A leucine set among aspartates in a surface loop marks this site on the DUF4242 domain-containing protein from Chloroflexia bacterium. The design facing it is a helical minibinder of 91 residues. All structures and binding effects described here are computed, not measured.

Target: MTQYMVVHSPTDDSEVHTDPPTRLKEMAEDLGREDSFPRWINAYATDLTDDRIFSMWEAPNAASVRDAMERYGFLNHLDPKVFAIREWGPKDVLDVDNEGE

Starting binder: DEEVREELDELDRRLSEVKDPDVLVFVRYLMAIARNLKRKGVSPDEIKRILFEIIVKYSKEFGFSDDVVVLLRAVVRLLIRMYKEEEEEDQ

Predicted complex (target, then binder):
């Protein structure tokens, strides 16, 4: 299983979709469980100075993420770019020092 | 500039209190439409008119409350004000 980040950006060439996405609840119910493959983990919206959305996924491959987004029409008014990612942060930097309490 | 930043911060605060994710996605939908229309050279006032019509149309379909509709209109007004200020700066 690999973590993916999808950057959803306004597209330059898309005719604006006539309808907004409507299946968020269905997708959350189907793909939000820890045992889902792909699994939708979270989405982040920035403040109003940015028009992108970032979604986080766990999946066997990028194709399964793309297929899930297409199946549910997830943010289909935006153009998705899928990145395989590896999470790291202060815990990983300080791991040896923070193992002991 | 400062007044715009203050209103942007206030609207972001109000949006963070919205529990319905359909509203959050709809805001991005409106922003995507606005960006596309601006790139095509549509005037800020015409963009505002189009976005207000879209809010009316889909608020019924999503069942958005009156408070949400007021918030969505406020977001559109801020976007349009920002676009008008960008036009002034480019001259």
């Amino acid at each position: 299983m690999t973590q993916y980040m999808v950057v959803h950006s306004p597209t330059d060439d898309s005719e604006v979709h006539t309808d907004p996405p409507t299946r968020l609840k269905e997708m959350a119910e189907d793909l939000g469980r820890e045992d889902s493959f792909p699994r939708w983990i979270n989405a982040y919206a920035t403040d109003l100075t940015d028009d992108r959305i970032f979604s986080m996924w766990e999946a066997p491959n990028a194709a399964s993420v793309r297929d899930a987004m297409e199946r549910y029409g997830f943010l289909n008014h935006l153009d998705p770019k899928v990145f395989a990612i590896r999470e790291w942060g202060p815990k990983d930097v300080l791991d040896v020092d923070n193992e002991g309490e | 500039d400062e007044e715009v930043r203050e209103e942007l911060d206030e609207l972001d605060r109000r949006l963070s209190e919205v529990k319905d994710p359909d509203v959050l996605v709809f805001v991005r939908y409106l922003m995507a439409i606005a960006r596309n229309l601006k790139r095509k050279g549509v005037s800020p006032d015409e963009i505002k008119r189009i976005l207000f019509e879209i809010i009316v149309k889909y608020s019924k379909e999503f069942g958005f409350s009156d408070d949400v509709v007021v918030l969505l209109r406020a977001v559109v007004r801020l976007l349009i004000r920002m676009y008008k200020e960008e036009e002034e700066e480019d001259q």

Each step mutates the binder and is compared with the parent, the best design up to that point.

Is N36R, in helix 2, predicted to be a gain-of-affinity substitution?

Result: Yes, predicted affinity improves greatly, and N36R joins the parent. Asn36 hydrogen-bonds to the backbone of target Ser14. The longer arginine instead reaches the backbone of target Asp12 and Asp13 and packs on Val16; its charge may suit this acidic loop. Elsewhere, binder Asp22 gains a salt bridge to target Arg23, while binder Tyr58 loses its hydrogen bond to target Asp19.

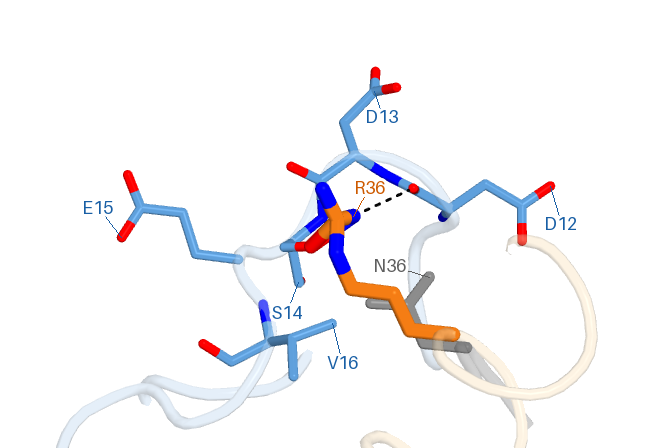
N36R beside target Asp12 to Val16, with the old side chain gray, the new one orange and target residues blue. These views use one predicted model apiece and draw its polar contacts as dashes; some don't hold up in repeat predictions, and the text doesn't count them.

Is R13E, in helix 1, expected to increase affinity?

Result: No; a large decrease is expected. Neither side chain touches the target steadily, so direct contacts do not explain this. The charge reversal may act indirectly, as binder Asp22 loses its hold on target Arg23 and Leu24.

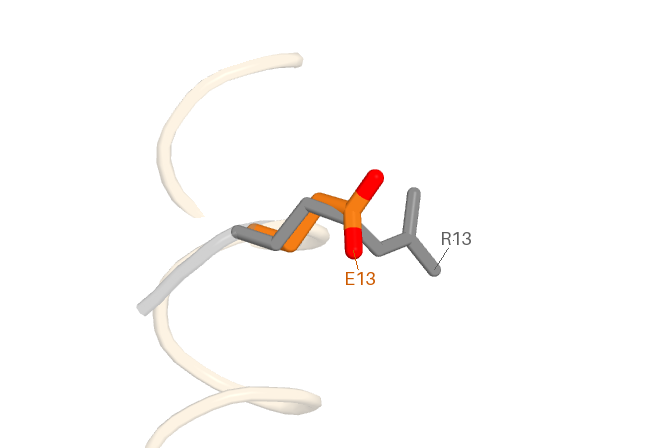
R13E, with no target residue close enough to draw.

Is Y29A, in helix 2, harmful or helpful to the modelled complex?

Result: Harmful. Tyr29 lies against target Asp19, Pro20, Pro21 and His77 and hydrogen-bonds to the backbone of Thr18. Alanine keeps only the packing on Pro21 and His77, which suggests that this surface needs a larger side chain to cover it.

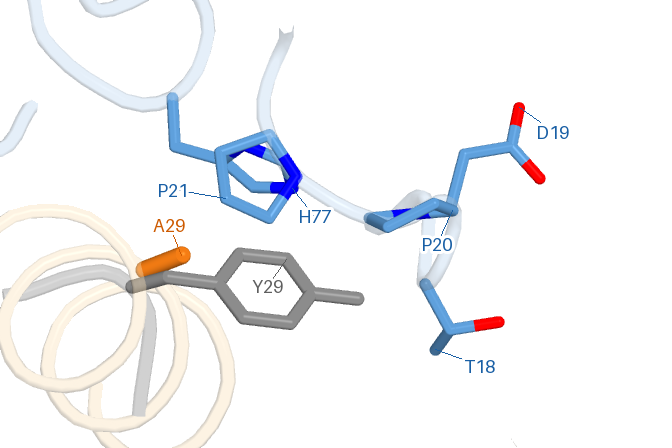
Y29A with target Thr18 to Pro21 and His77.

Would you expect D12Q, in helix 1, to help the binder engage the target?

Result: No, it should hinder engagement. Glutamine still packs on target Asp47 and Leu48 and removes a like-charge pairing with Asp47. However, it loses the aspartate's hydrogen bond to the Leu48 backbone, which may outweigh that relief.

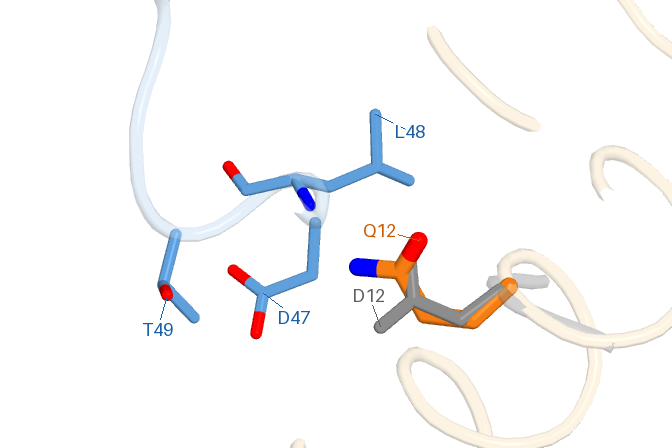
D12Q with target Asp47, Leu48 and Thr49.

Does D22A, in helix 2, bring a predicted gain in affinity?

Result: No, predicted affinity falls sharply. Asp22 forms a salt bridge with target Arg23 and a hydrogen bond to the backbone of target Leu24. Alanine can supply neither and only grazes Leu24, so a polar anchor seems to be lost.

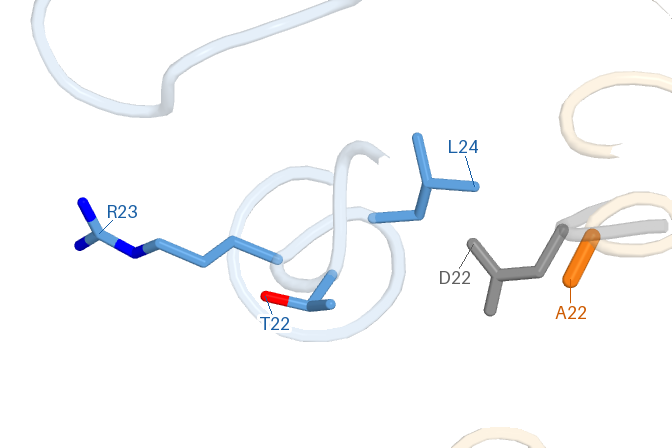
D22A with target Thr22, Arg23 and Leu24.

Is M31K, in helix 2, expected to raise affinity?

Result: No; a decrease is expected. Met31 packs on target Asp51. Lysine keeps that contact and adds a salt bridge to Asp51 and a hydrogen bond to the Leu48 backbone. These may not repay the cost of stripping water from a charge, and binder Arg28 also loses a bond to the backbone of target Arg52.

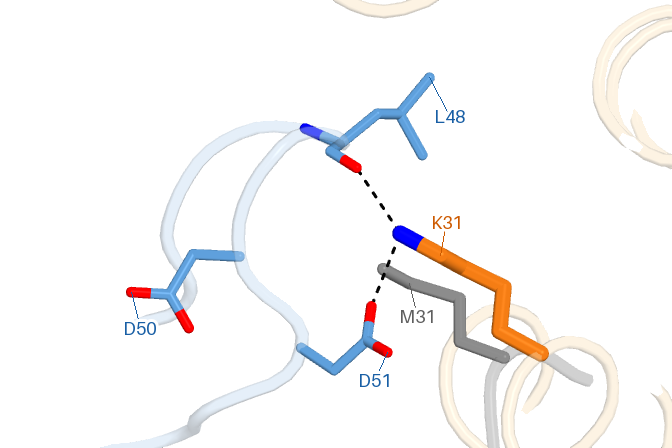
M31K with target Leu48, Asp50 and Asp51.

Are Y29F and V75L, in helices 2 and 4, together harmful or helpful to the modelled complex?

Result: Helpful, and both join the parent. Phe29 gives up tyrosine's hydrogen bonds but packs on target Thr18, Asp19, Pro20 and His77, suggesting that the ring matters more than the hydroxyl. Binder Leu75 touches target Leu48 more lightly than valine does, while binder Val27 gains contact there. Neither mutation can be credited alone.

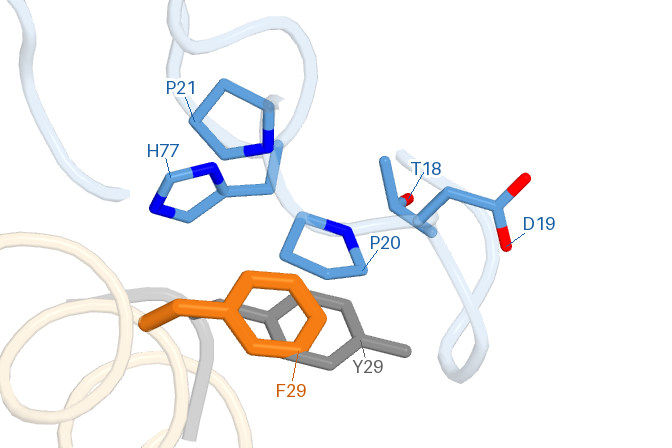
Y29F with target Thr18 to Pro21 and His77.

Would you expect L78Y, in helix 4, to help engagement?

Result: No, it should hinder engagement severely. Neither residue makes steady contact with the target. Binder Val27 and Arg28 lose their packing on target Leu48, perhaps because the bulkier ring disturbs the binder's helices.

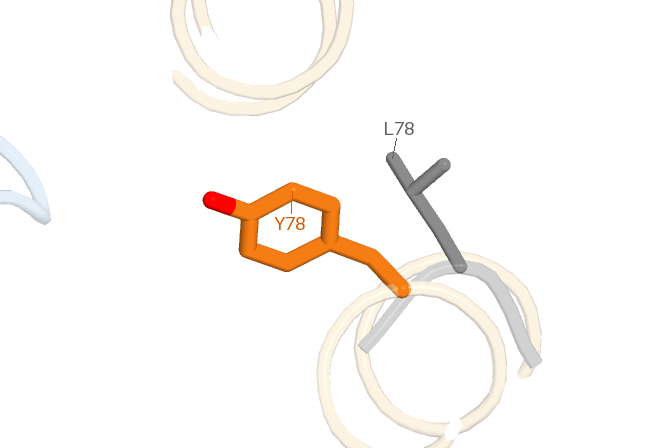
L78Y, with no target residue within drawing range.

Do L8R and R28K, in helices 1 and 2, make a predicted gain-of-affinity pair?

Result: No, they reduce predicted affinity. Leu8 only brushes target Leu48, whereas Arg8 packs on Leu48 and Thr49. Arg28 packs on target Ala45 and Leu48 and bonds to the Thr46 backbone; Lys28 leaves Ala45 and Leu48 and adds hydrogen bonds around Thr46, Asp47 and Asp50. This step cannot apportion the loss.

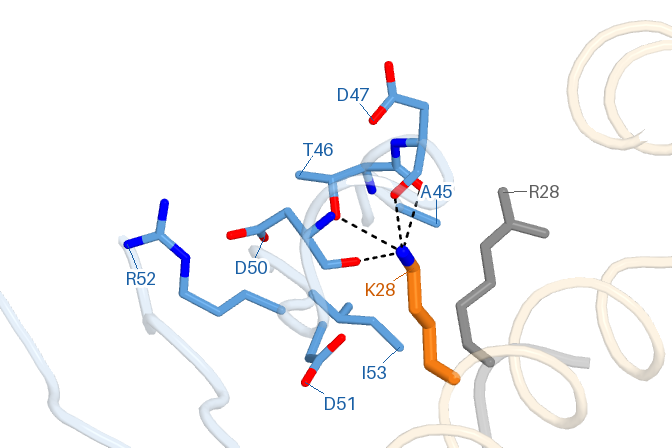
R28K with target Ala45 to Asp47 and Asp50 to Ile53.

Is R28K alone expected to increase affinity?

Result: No; a decrease is expected. Lysine again bonds to the backbone of target Thr46, Asp47 and Asp50, and this time retains Ala45. Yet both it and binder Val27 lose contact with target Leu48. Arginine's broad, flat end may cover that leucine better.

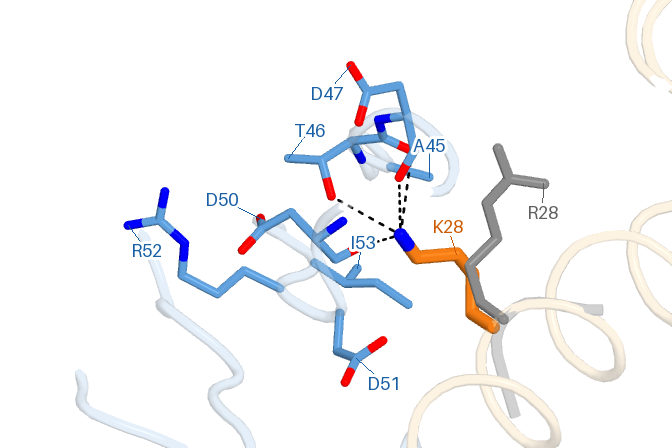
R28K alone, with target Ala45 to Asp47 and Asp50 to Ile53.

Is L8R alone harmful or helpful to the modelled complex?

Result: Very harmful, with a larger drop than when paired with R28K. Arginine turns a glancing contact into packing on target Leu48 and Thr49, but binder Val27 and Arg28 lose Leu48, and binder Asp12 comes near the like-charged target Asp47. The loop may sit less favorably as a result.

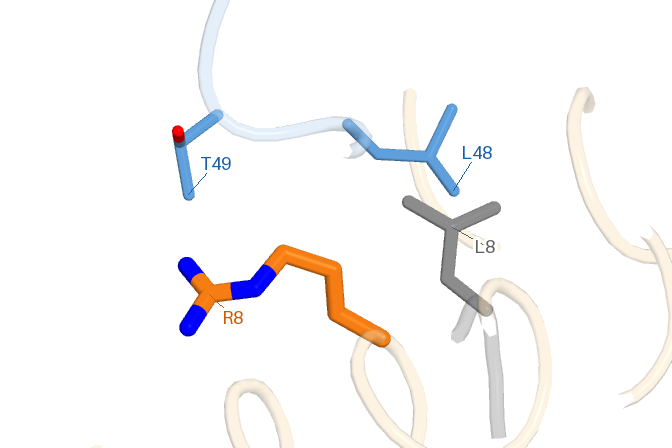
L8R with target Leu48 and Thr49.

Would you expect F29H with Y58R, in helices 2 and 3, to help engagement?

Result: No, they should hinder it greatly. His29 keeps phenylalanine's packing partners and adds a hydrogen bond to the backbone of target His17. Arg58 trades tyrosine's hydrogen bond to target Asp19 for a salt bridge and loses Thr22. The surface around target Pro20 may prefer less polar rings, though the two effects are not separated.

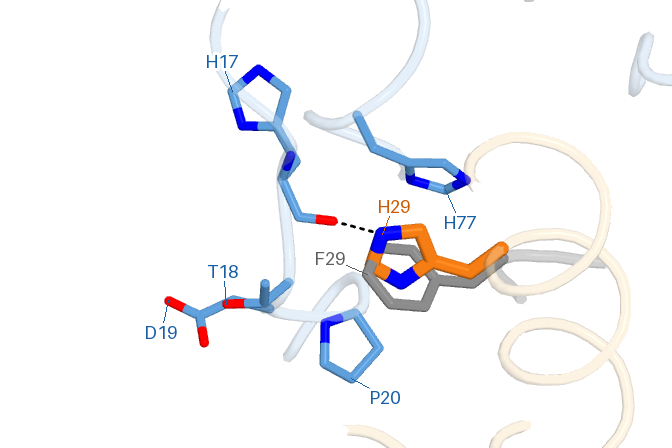
F29H with target His17 to Pro20 and His77.

Is Y58F predicted to be a gain-of-affinity substitution?

Result: No, predicted affinity drops steeply. Phenylalanine still packs on target Asp19 and Pro20, but loses the hydrogen bond to Asp19 and the contact with Thr22. Only the hydroxyl is removed, so it appears important in this parent.

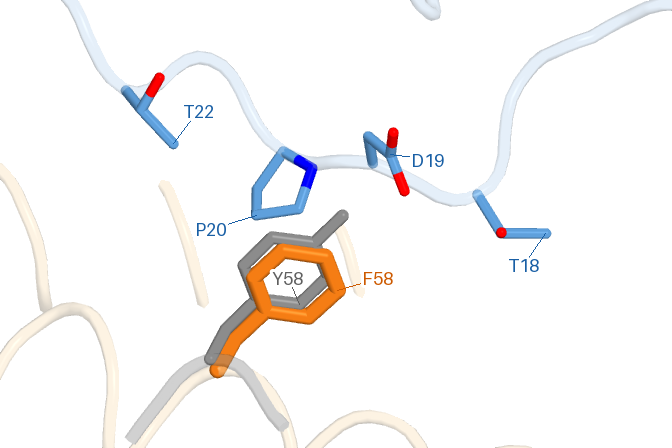
Y58F with target Thr18, Asp19, Pro20 and Thr22.

Are L24Q and F29M, both in helix 2, expected to increase affinity?

Result: No; a large decrease is expected. In the parent, binder Leu24 grazes target Ala45 and Phe29 covers target Thr18 to Pro20 and His77. The mutant cannot be placed reliably on the target, so its contacts are unknown. Losing the ring is one possible cause, and making position 24 polar is another.

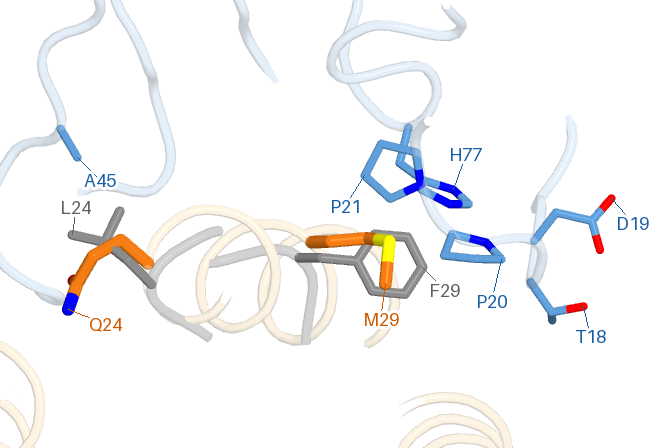
F29M and L24Q with target Thr18 to Pro21, Ala45 and His77.

Are A32F and L75M, in helices 2 and 4, harmful or helpful to the modelled complex?

Result: Harmful. Ala32 packs on target Asp51, whereas phenylalanine reaches target Pro10, His77 and Leu78. Met75 packs more fully on target Leu48 than the leucine it replaces, but binder Val27 and Arg28 lose that contact. Either mutation could be shifting the fit.

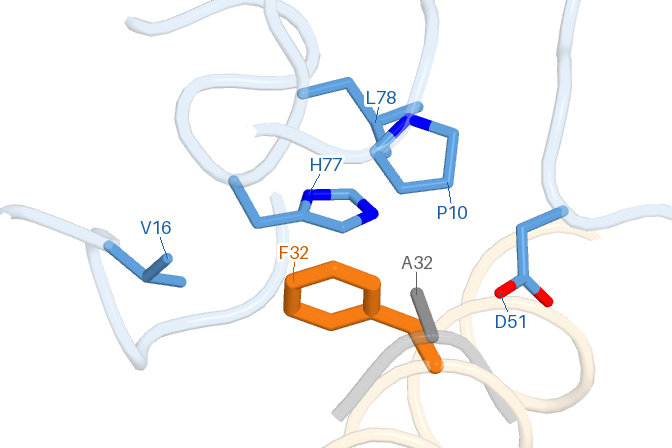
A32F with target Pro10, Val16, Asp51, His77 and Leu78.

Would you expect M82D, in helix 4, to help engagement?

Result: Yes, it should help, and M82D is kept. Neither methionine nor aspartate touches the target steadily, so the contacts leave this gain unexplained.

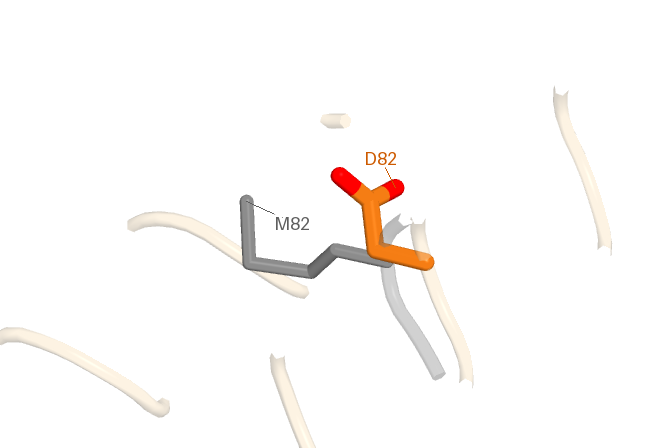
M82D, with no target residue near enough to draw.

The best design carries Y29F, N36R, V75L and M82D. It is predicted to bind far better than the starting binder, with a confidently modelled interface.

Final binder: DEEVREELDELDRRLSEVKDPDVLVFVRFLMAIARRLKRKGVSPDEIKRILFEIIVKYSKEFGFSDDVVVLLRALVRLLIRDYKEEEEEDQ

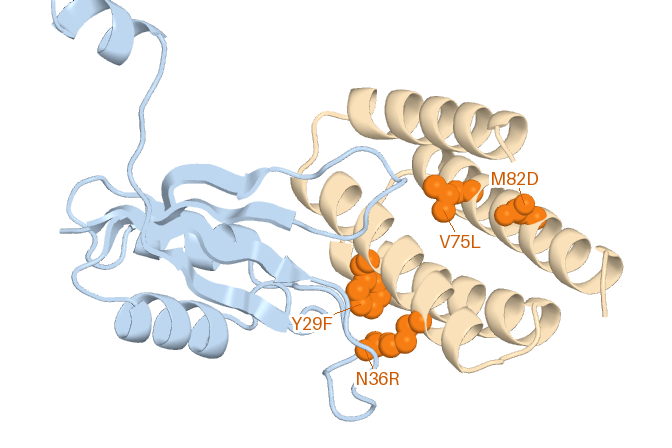
The final complex, with the target pale blue, the binder pale orange and the mutated side chains as orange spheres.

The predictions favor a binder that covers two patches. At target Leu48, they favor packing from binder Val27, Arg28 and Met31, with Asp12 alongside and Arg28 also bonding to the backbone of target Thr46. Around target Pro20, they favor a large aromatic ring at binder position 29 and a tyrosine at 58, whose hydroxyl can reach target Asp19. Binder Arg35 and Arg39 add salt bridges to target Asp51 and Asp12. Arginine at 36 and aspartate at 22 are also favored, although neither keeps steady contacts in the final model.

The predictions disfavor shrinking binder position 29, removing the hydroxyl at 58, and changes that pull Val27 and Arg28 off target Leu48. Acidic as this site is, arginine at binder position 8 and lysine at 28 or 31 fare worse despite their new contacts. Away from the interface, the predictions favor aspartate at 82 but caution against glutamate at 13 and tyrosine at 78.